Client: Which surface of the target, a putative transcriptional regulator, does this 94-residue minibinder cover?

The target sequence is: MENREENLVKKTCRELGITQKELAKKIGVPNGTVNRWASTDDIPKMTVLALKLLMENRELKTGIEYITKGFSIFSKHQQKATV

The starting binder is: MSFLEKIDELIDAAKEAEDEMKTQEEADKEMKDFANLLFNVVEDNLEKMSEKEQKEMIKLLIKRAKKSGISDRHVKIIEKDLFKRARELLKARS

Predicted starting complex, target first:
């Protein structure tokens, strides 16, 4: 049957500007595994969430160095709250 | 939805995977794979942080993993892997 939505692996590769081989290296799995996910859309739950985070973090990085500053502020907040 | 809330979703999925593994050996491997995924997700952020900020971010991630219910054994495995990889990032700068 057709895929109404783009496969998450293919979407991730397109948005990050990398190949499936490069994605496999980035997330630490064999190339064949990523290729299989791209063709079957049977992607482990943790991998789905990690791919979504990679794409979201890329959006934050391109628009803002603010994610790094936000983490610094948040981290300082946690230090005071938890000491 | 904030970036940290999405990281919590990934951590919760790791907790589910921890519960689903049939052997301790499988759970340990799954948690090492999770640590690798978690690091790769935040690697670009860590690259922009000082060593002090990296340690604080890692401790925050570990605190969230504990709150999600990941066992102390696996929290330690994840923590060791994250600190090791963060040190590698620092060395790559030099």
């Amino acid at each position: 049957m057709e895929n109404r939505e783009e496969n998450l692996v293919k979407k991730t590769c397109r948005e990050l500007g990398i190949t499936q081989k490069e994605l496999a290296k980035k997330i630490g799995v064999p190339n064949g595994t990523v290729n299989r996910w791209a063709s079957t859309d049977d992607i482990p739950k943790m991998t789905v969430l990690a791919l979504k985070l990679l794409m979201e973090n890329r959006e934050l990085k391109t628009g803002i160095e603010y994610i790094t500053k936000g983490f610094s502020i948040f981290s300082k907040h946690q230090q005071k709250a938890t000491v | 939805m904030s970036f940290l809330e999405k990281i919590d979703e990934l951590i919760d999925a790791a907790k589910e995977a921890e519960d689903e593994m049939k052997t301790q050996e499988e759970a340990d491997k799954e948690m090492k794979d999770f640590a690798n995924l978690l690091f790769n997700v935040v690697e670009d952020n860590l690259e922009k942080m000082s060593e002090k900020e990296q340690k604080e971010m890692i401790k925050l991630l570990i605190k969230r993993a504990k709150k999600s219910g990941i066992s102390d054994r696996h929290v330690k495995i994840i923590e060791k892997d994250l600190f090791k990889r963060a040190r590698e990032l620092l060395k790559a700068r030099s």

Consultant: The site is a mostly helical patch, where leucines, an isoleucine and a methionine lie among polar and charged side chains. Every structure and effect on binding here is a model's informed guess, not a measurement.

Client: What do Phe3→Tyr and Ala14→Leu do in the binder's first helix?

Consultant: They are predicted to weaken binding. Neither the start nor this variant has a reliable placement on the target, so contacts cannot say why.

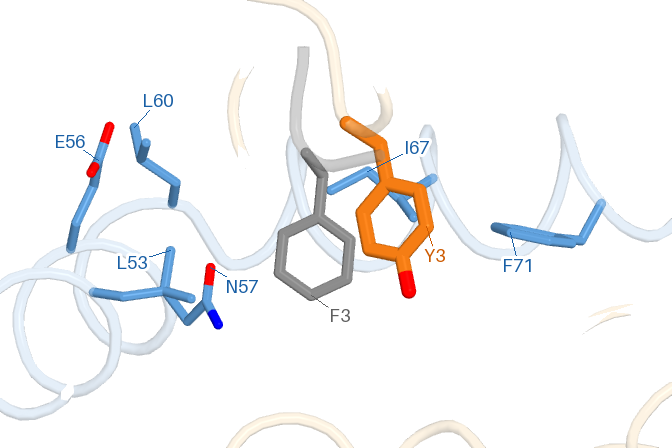
Phe3→Tyr with target Leu53, Glu56, Asn57 and Leu60, showing the old side chain in gray, the new in orange and target residues in blue. These views use one predicted model apiece and draw its polar contacts as dashes; the text counts only contacts that most of the models share.

Client: And Glu56→Arg with Arg64→Gln, in the binder's third helix?

Consultant: That variant scores below the start, and its position is also uncertain.

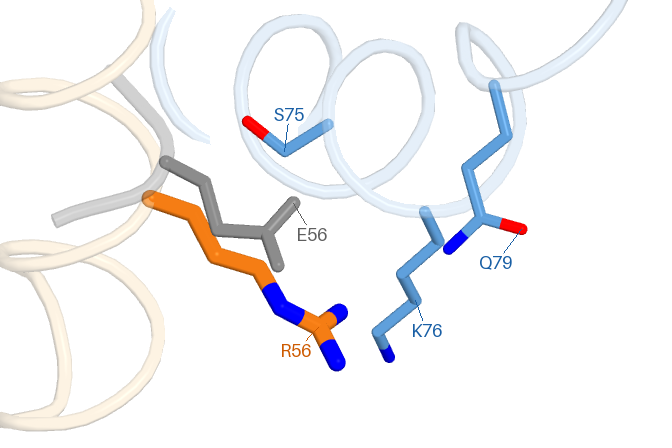
Binder Glu56→Arg with target Ser75, Lys76 and Gln79.

Client: What about Ala14→Val and Glu16→Phe in the first helix?

Consultant: The modelled interaction gets weaker. The added hydrophobic surface brings no definite binding mode.

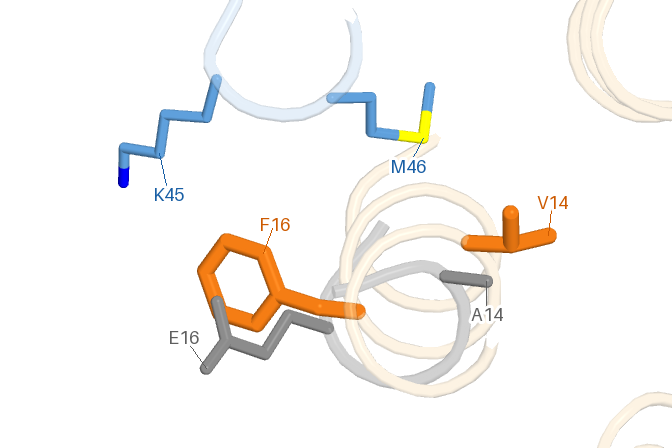
Ala14→Val and Glu16→Phe with target Lys45 and Met46.

Client: How do Asn36→Thr and Leu37→Lys fare in the second helix?

Consultant: They underperform the start in silico. A hydrophobic side chain becomes charged, but there are no dependable contacts to interpret.

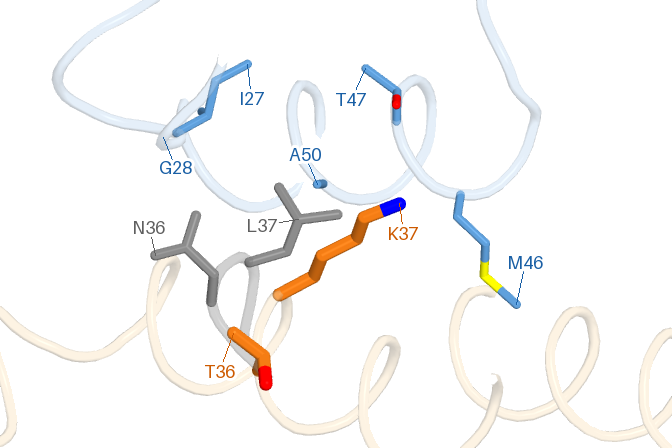
Asn36→Thr and Leu37→Lys with target Ile27, Gly28, Met46, Thr47 and Ala50.

Client: Suppose Ile7→Met in the first helix comes with Phe34→Asn in the second?

Consultant: Predicted binding weakens, and where the binder sits remains unresolved.

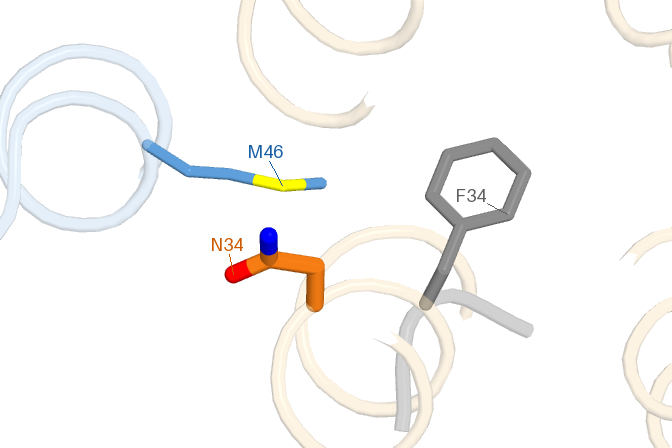
Phe34→Asn with target Met46.

Client: And Glu9→Gln with Ala17→Ile, both in the first helix?

Consultant: This pair scores below the start, again without a trustworthy complex to explain it.

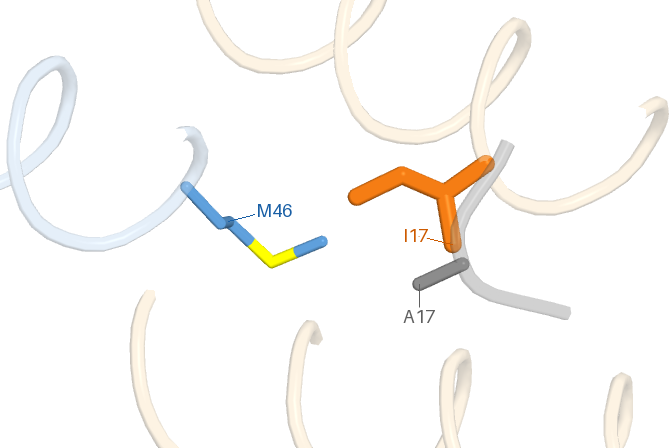
Ala17→Ile with target Met46.

Client: What happens with Glu53→Lys and Met57→Lys in the binder's third helix?

Consultant: Predicted binding is about the same. The extra positive charge does not settle the placement, and the start remains the best design so far.

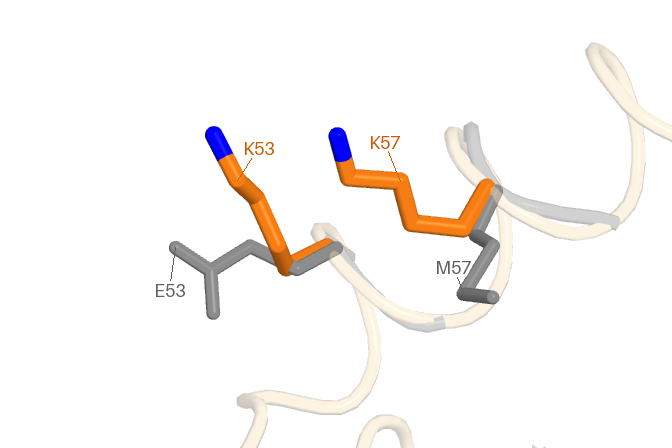
Glu53→Lys and Met57→Lys, with the old binder laid onto the new pose and no target residue close enough to draw.

Client: What about Asn40→Ala in the second helix?

Consultant: It is predicted to strengthen binding greatly. The binder now adopts a well-defined position, with Ala40 against target Lys26 and Ile27. A methyl group plausibly fits their hydrocarbon portions better than a larger amide, which is costly to bury without hydrogen-bond partners. This becomes the best design so far.

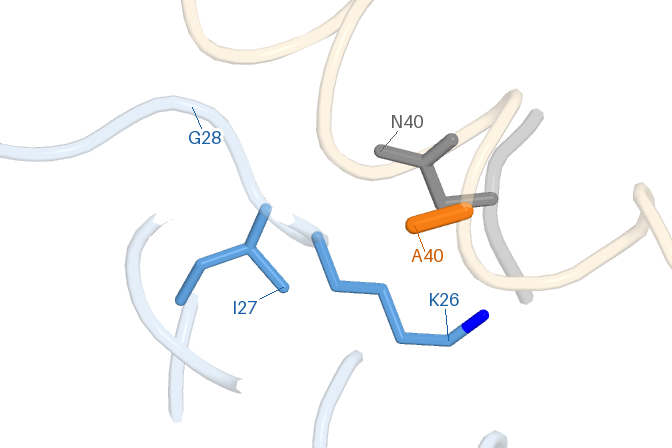
Asn40→Ala with target Lys26, Ile27 and Gly28.

Client: And adding Asn45→Arg in the binder's second helix, with Arg87→Glu in its fourth?

Consultant: The modelled interaction gets stronger, and both changes carry forward. Arg45 hydrogen-bonds to target Asn57, as the asparagine does, while neither residue at binder position 87 makes a lasting contact. Binder Phe3 loses its packing against Asn57. These contacts do not explain the gain, and neither change can be credited alone.

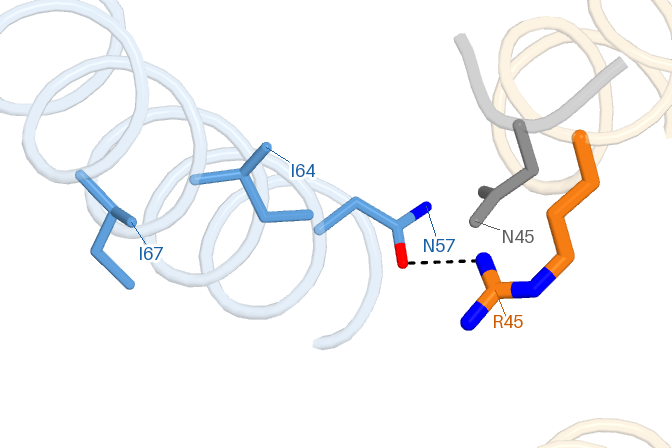
Asn45→Arg with target Asn57, Ile64 and Ile67.

Client: What does Phe34→Trp do in the second helix?

Consultant: It scores far below the best design so far. Either ring rests against target Met46, and binder Glu30 even gains contact with that methionine. The larger indole may be hard to accommodate, though the contacts alone do not show why.

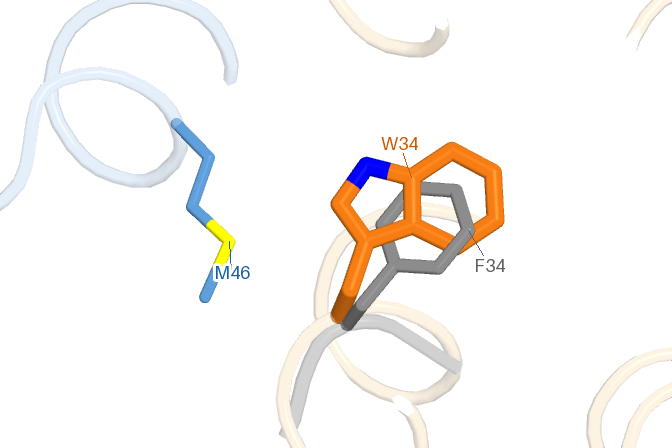
Phe34→Trp with target Met46.

Client: How about Lys6→Arg in the first helix, together with Phe34→Met?

Consultant: This variant outperforms the best design so far in silico, so both changes stay. Arg6 keeps the lysine's packing against target Leu53 and its salt bridge to target Glu56, though it no longer packs against that glutamate. Met34 only grazes target Met46, where phenylalanine makes fuller contact. Arginine's broad charged group may pair better, or flexible methionine may ease crowding, but their effects cannot be separated.

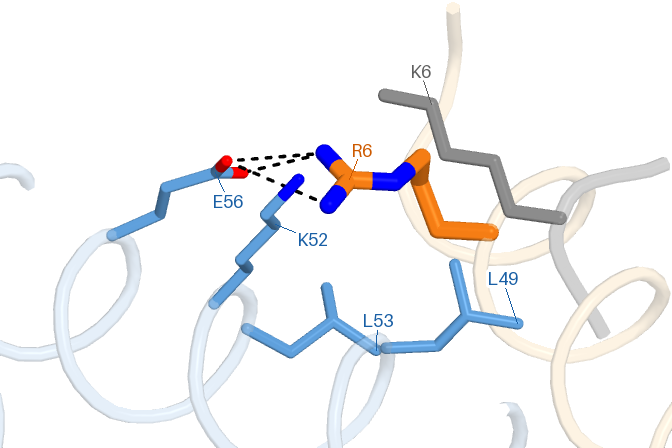
Lys6→Arg with target Leu49, Lys52, Leu53 and Glu56.

Client: And Met21→Ala with Lys22→Gly, in a binder loop?

Consultant: The modelled interaction is essentially unchanged, and the pair is not kept. Neither position engages the target consistently, before or after.

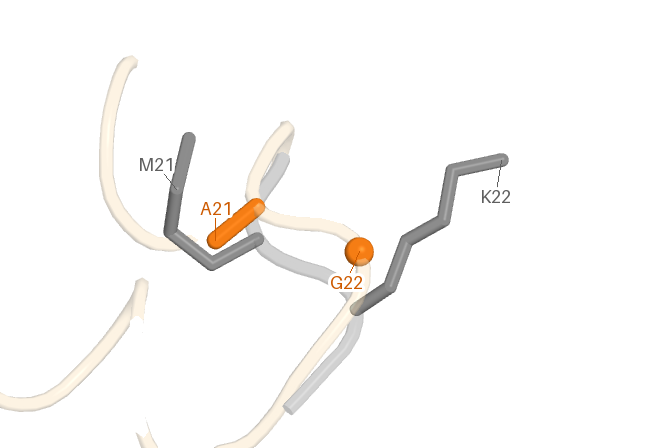
Met21→Ala and Lys22→Gly, with no target residue close enough to draw.

Client: What comes of Ile7→Met and Ala14→Gln in the first helix?

Consultant: They are predicted to weaken binding sharply. Beforehand, Ile7 just brushes target Leu53 and Ala14 just brushes target Met46; afterwards, the binder has no reliable placement. These positions may have little room for other shapes, though either change could be responsible.

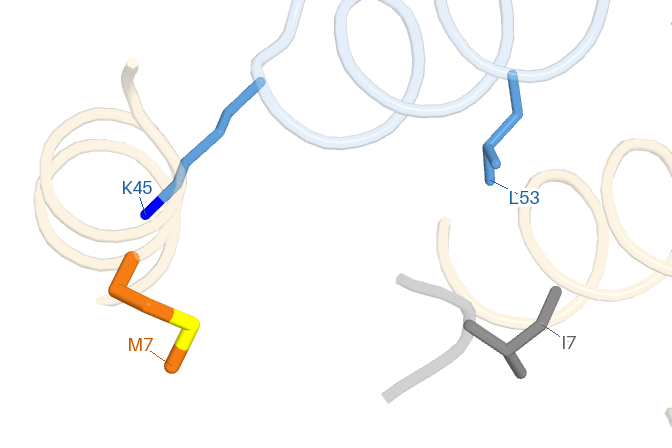
Ile7→Met with target Lys45 and Leu53, the variant laid onto the earlier design's pose.

Client: What about Phe3→His in the binder's first helix and Arg64→Met in its third?

Consultant: The modelled interaction gets much weaker, and the docking becomes uncertain. Phe3 lies against target Leu53 in the best design so far, whereas Arg64 has no persistent partner on the target. A more polar ring facing leucine is therefore the likelier cause, but that is an inference.

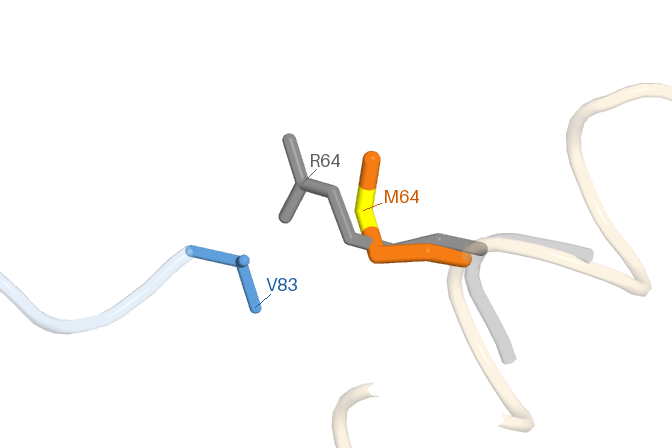
Arg64→Met with target Val83, the variant laid onto the earlier design's pose.

Client: And Lys63→Ser in the third helix?

Consultant: It scores about level with the best design so far and is not adopted. Neither side chain holds a contact with the target.

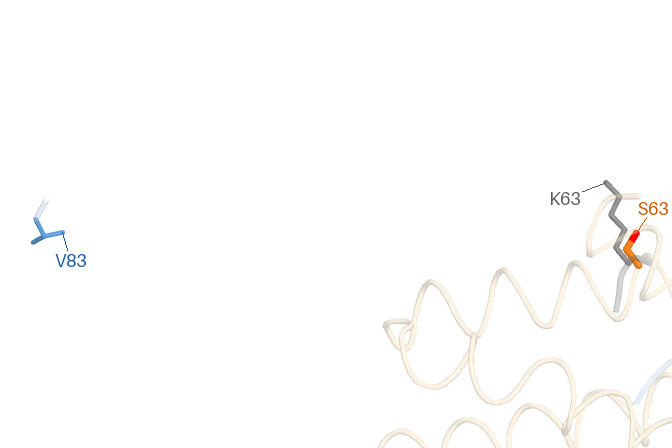
Lys63→Ser with target Val83.

Client: How do Ala14→Asp and Leu37→Lys fare, in the binder's first and second helices?

Consultant: They underperform heavily in silico, and the defined binding mode disappears. Leu37 otherwise nestles among target Ile27, Met46, Thr47 and Ala50, while Ala14 lightly touches Met46. Putting charges against this largely nonpolar patch probably costs them their surrounding water with little in return, although neither change is isolated.

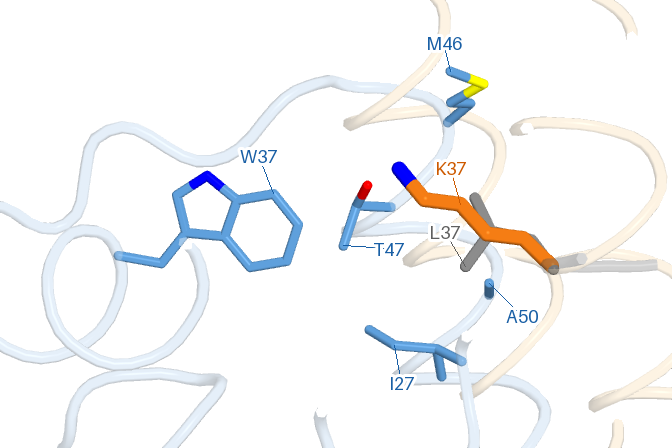
Binder Leu37→Lys with target Ile27, Trp37, Met46, Thr47 and Ala50, the variant laid onto the earlier design's pose.

Client: What does Asp72→Glu do in the fourth helix?

Consultant: Predicted binding stays about the same, so Asp72 remains. Neither acid has a stable contact with the target. Elsewhere, the hydrogen bond from binder Arg45 to target Asn57 drops out, suggesting that it is not essential.

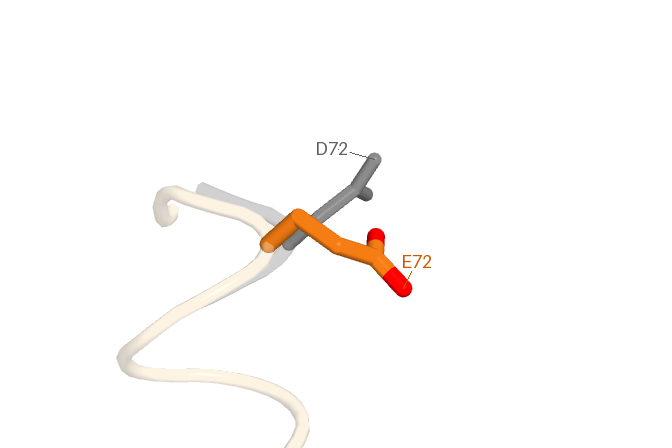
Asp72→Glu, with no target residue close enough to draw.

Client: Which design is best overall?

Consultant: The one carrying Lys6→Arg, Phe34→Met, Asn40→Ala, Asn45→Arg and Arg87→Glu. It scores far above the start and has a confidently predicted interface.

Its sequence is: MSFLERIDELIDAAKEAEDEMKTQEEADKEMKDMANLLFAVVEDRLEKMSEKEQKEMIKLLIKRAKKSGISDRHVKIIEKDLFKRAEELLKARS

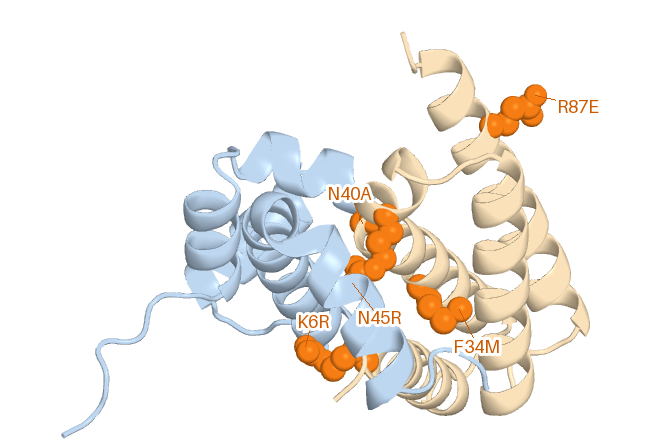
The whole final complex, with the target pale blue, the binder pale orange and side chains that differ from the start as orange spheres.

Client: So what does this target want from a binder?

Consultant: The predictions favor a nonpolar face formed by the binder's first two helices. The clearest preference is for small, nonpolar Ala40 against target Lys26 and Ile27. Beside it, binder Leu37 covers target Ile27, Met46, Thr47 and Ala50, and binder Val41 meets target Ala50, Leu53 and Leu54. From the first helix, Phe3 meets target Leu53, Leu10 meets target Met46 and Ala50, and Ala13 meets target Lys45 and Met46.

Complementary polar groups surround that face. Binder Arg6, Glu16 and Glu43 form salt bridges with target Glu56, Lys45 and Lys26, respectively. Binder Asn36 hydrogen-bonds to the backbone of target Gly28, while binder Arg45 and the Val41 backbone bond to target Asn57. Most of these roles rest on the modelled structure rather than on isolated changes.

The predictions argue against tryptophan at binder position 34, where methionine is accommodated. Less certainly, since the changes come in pairs, they disfavor lysine at 37, more polar rings at 3, methionine at 7 and residues larger than alanine at 14.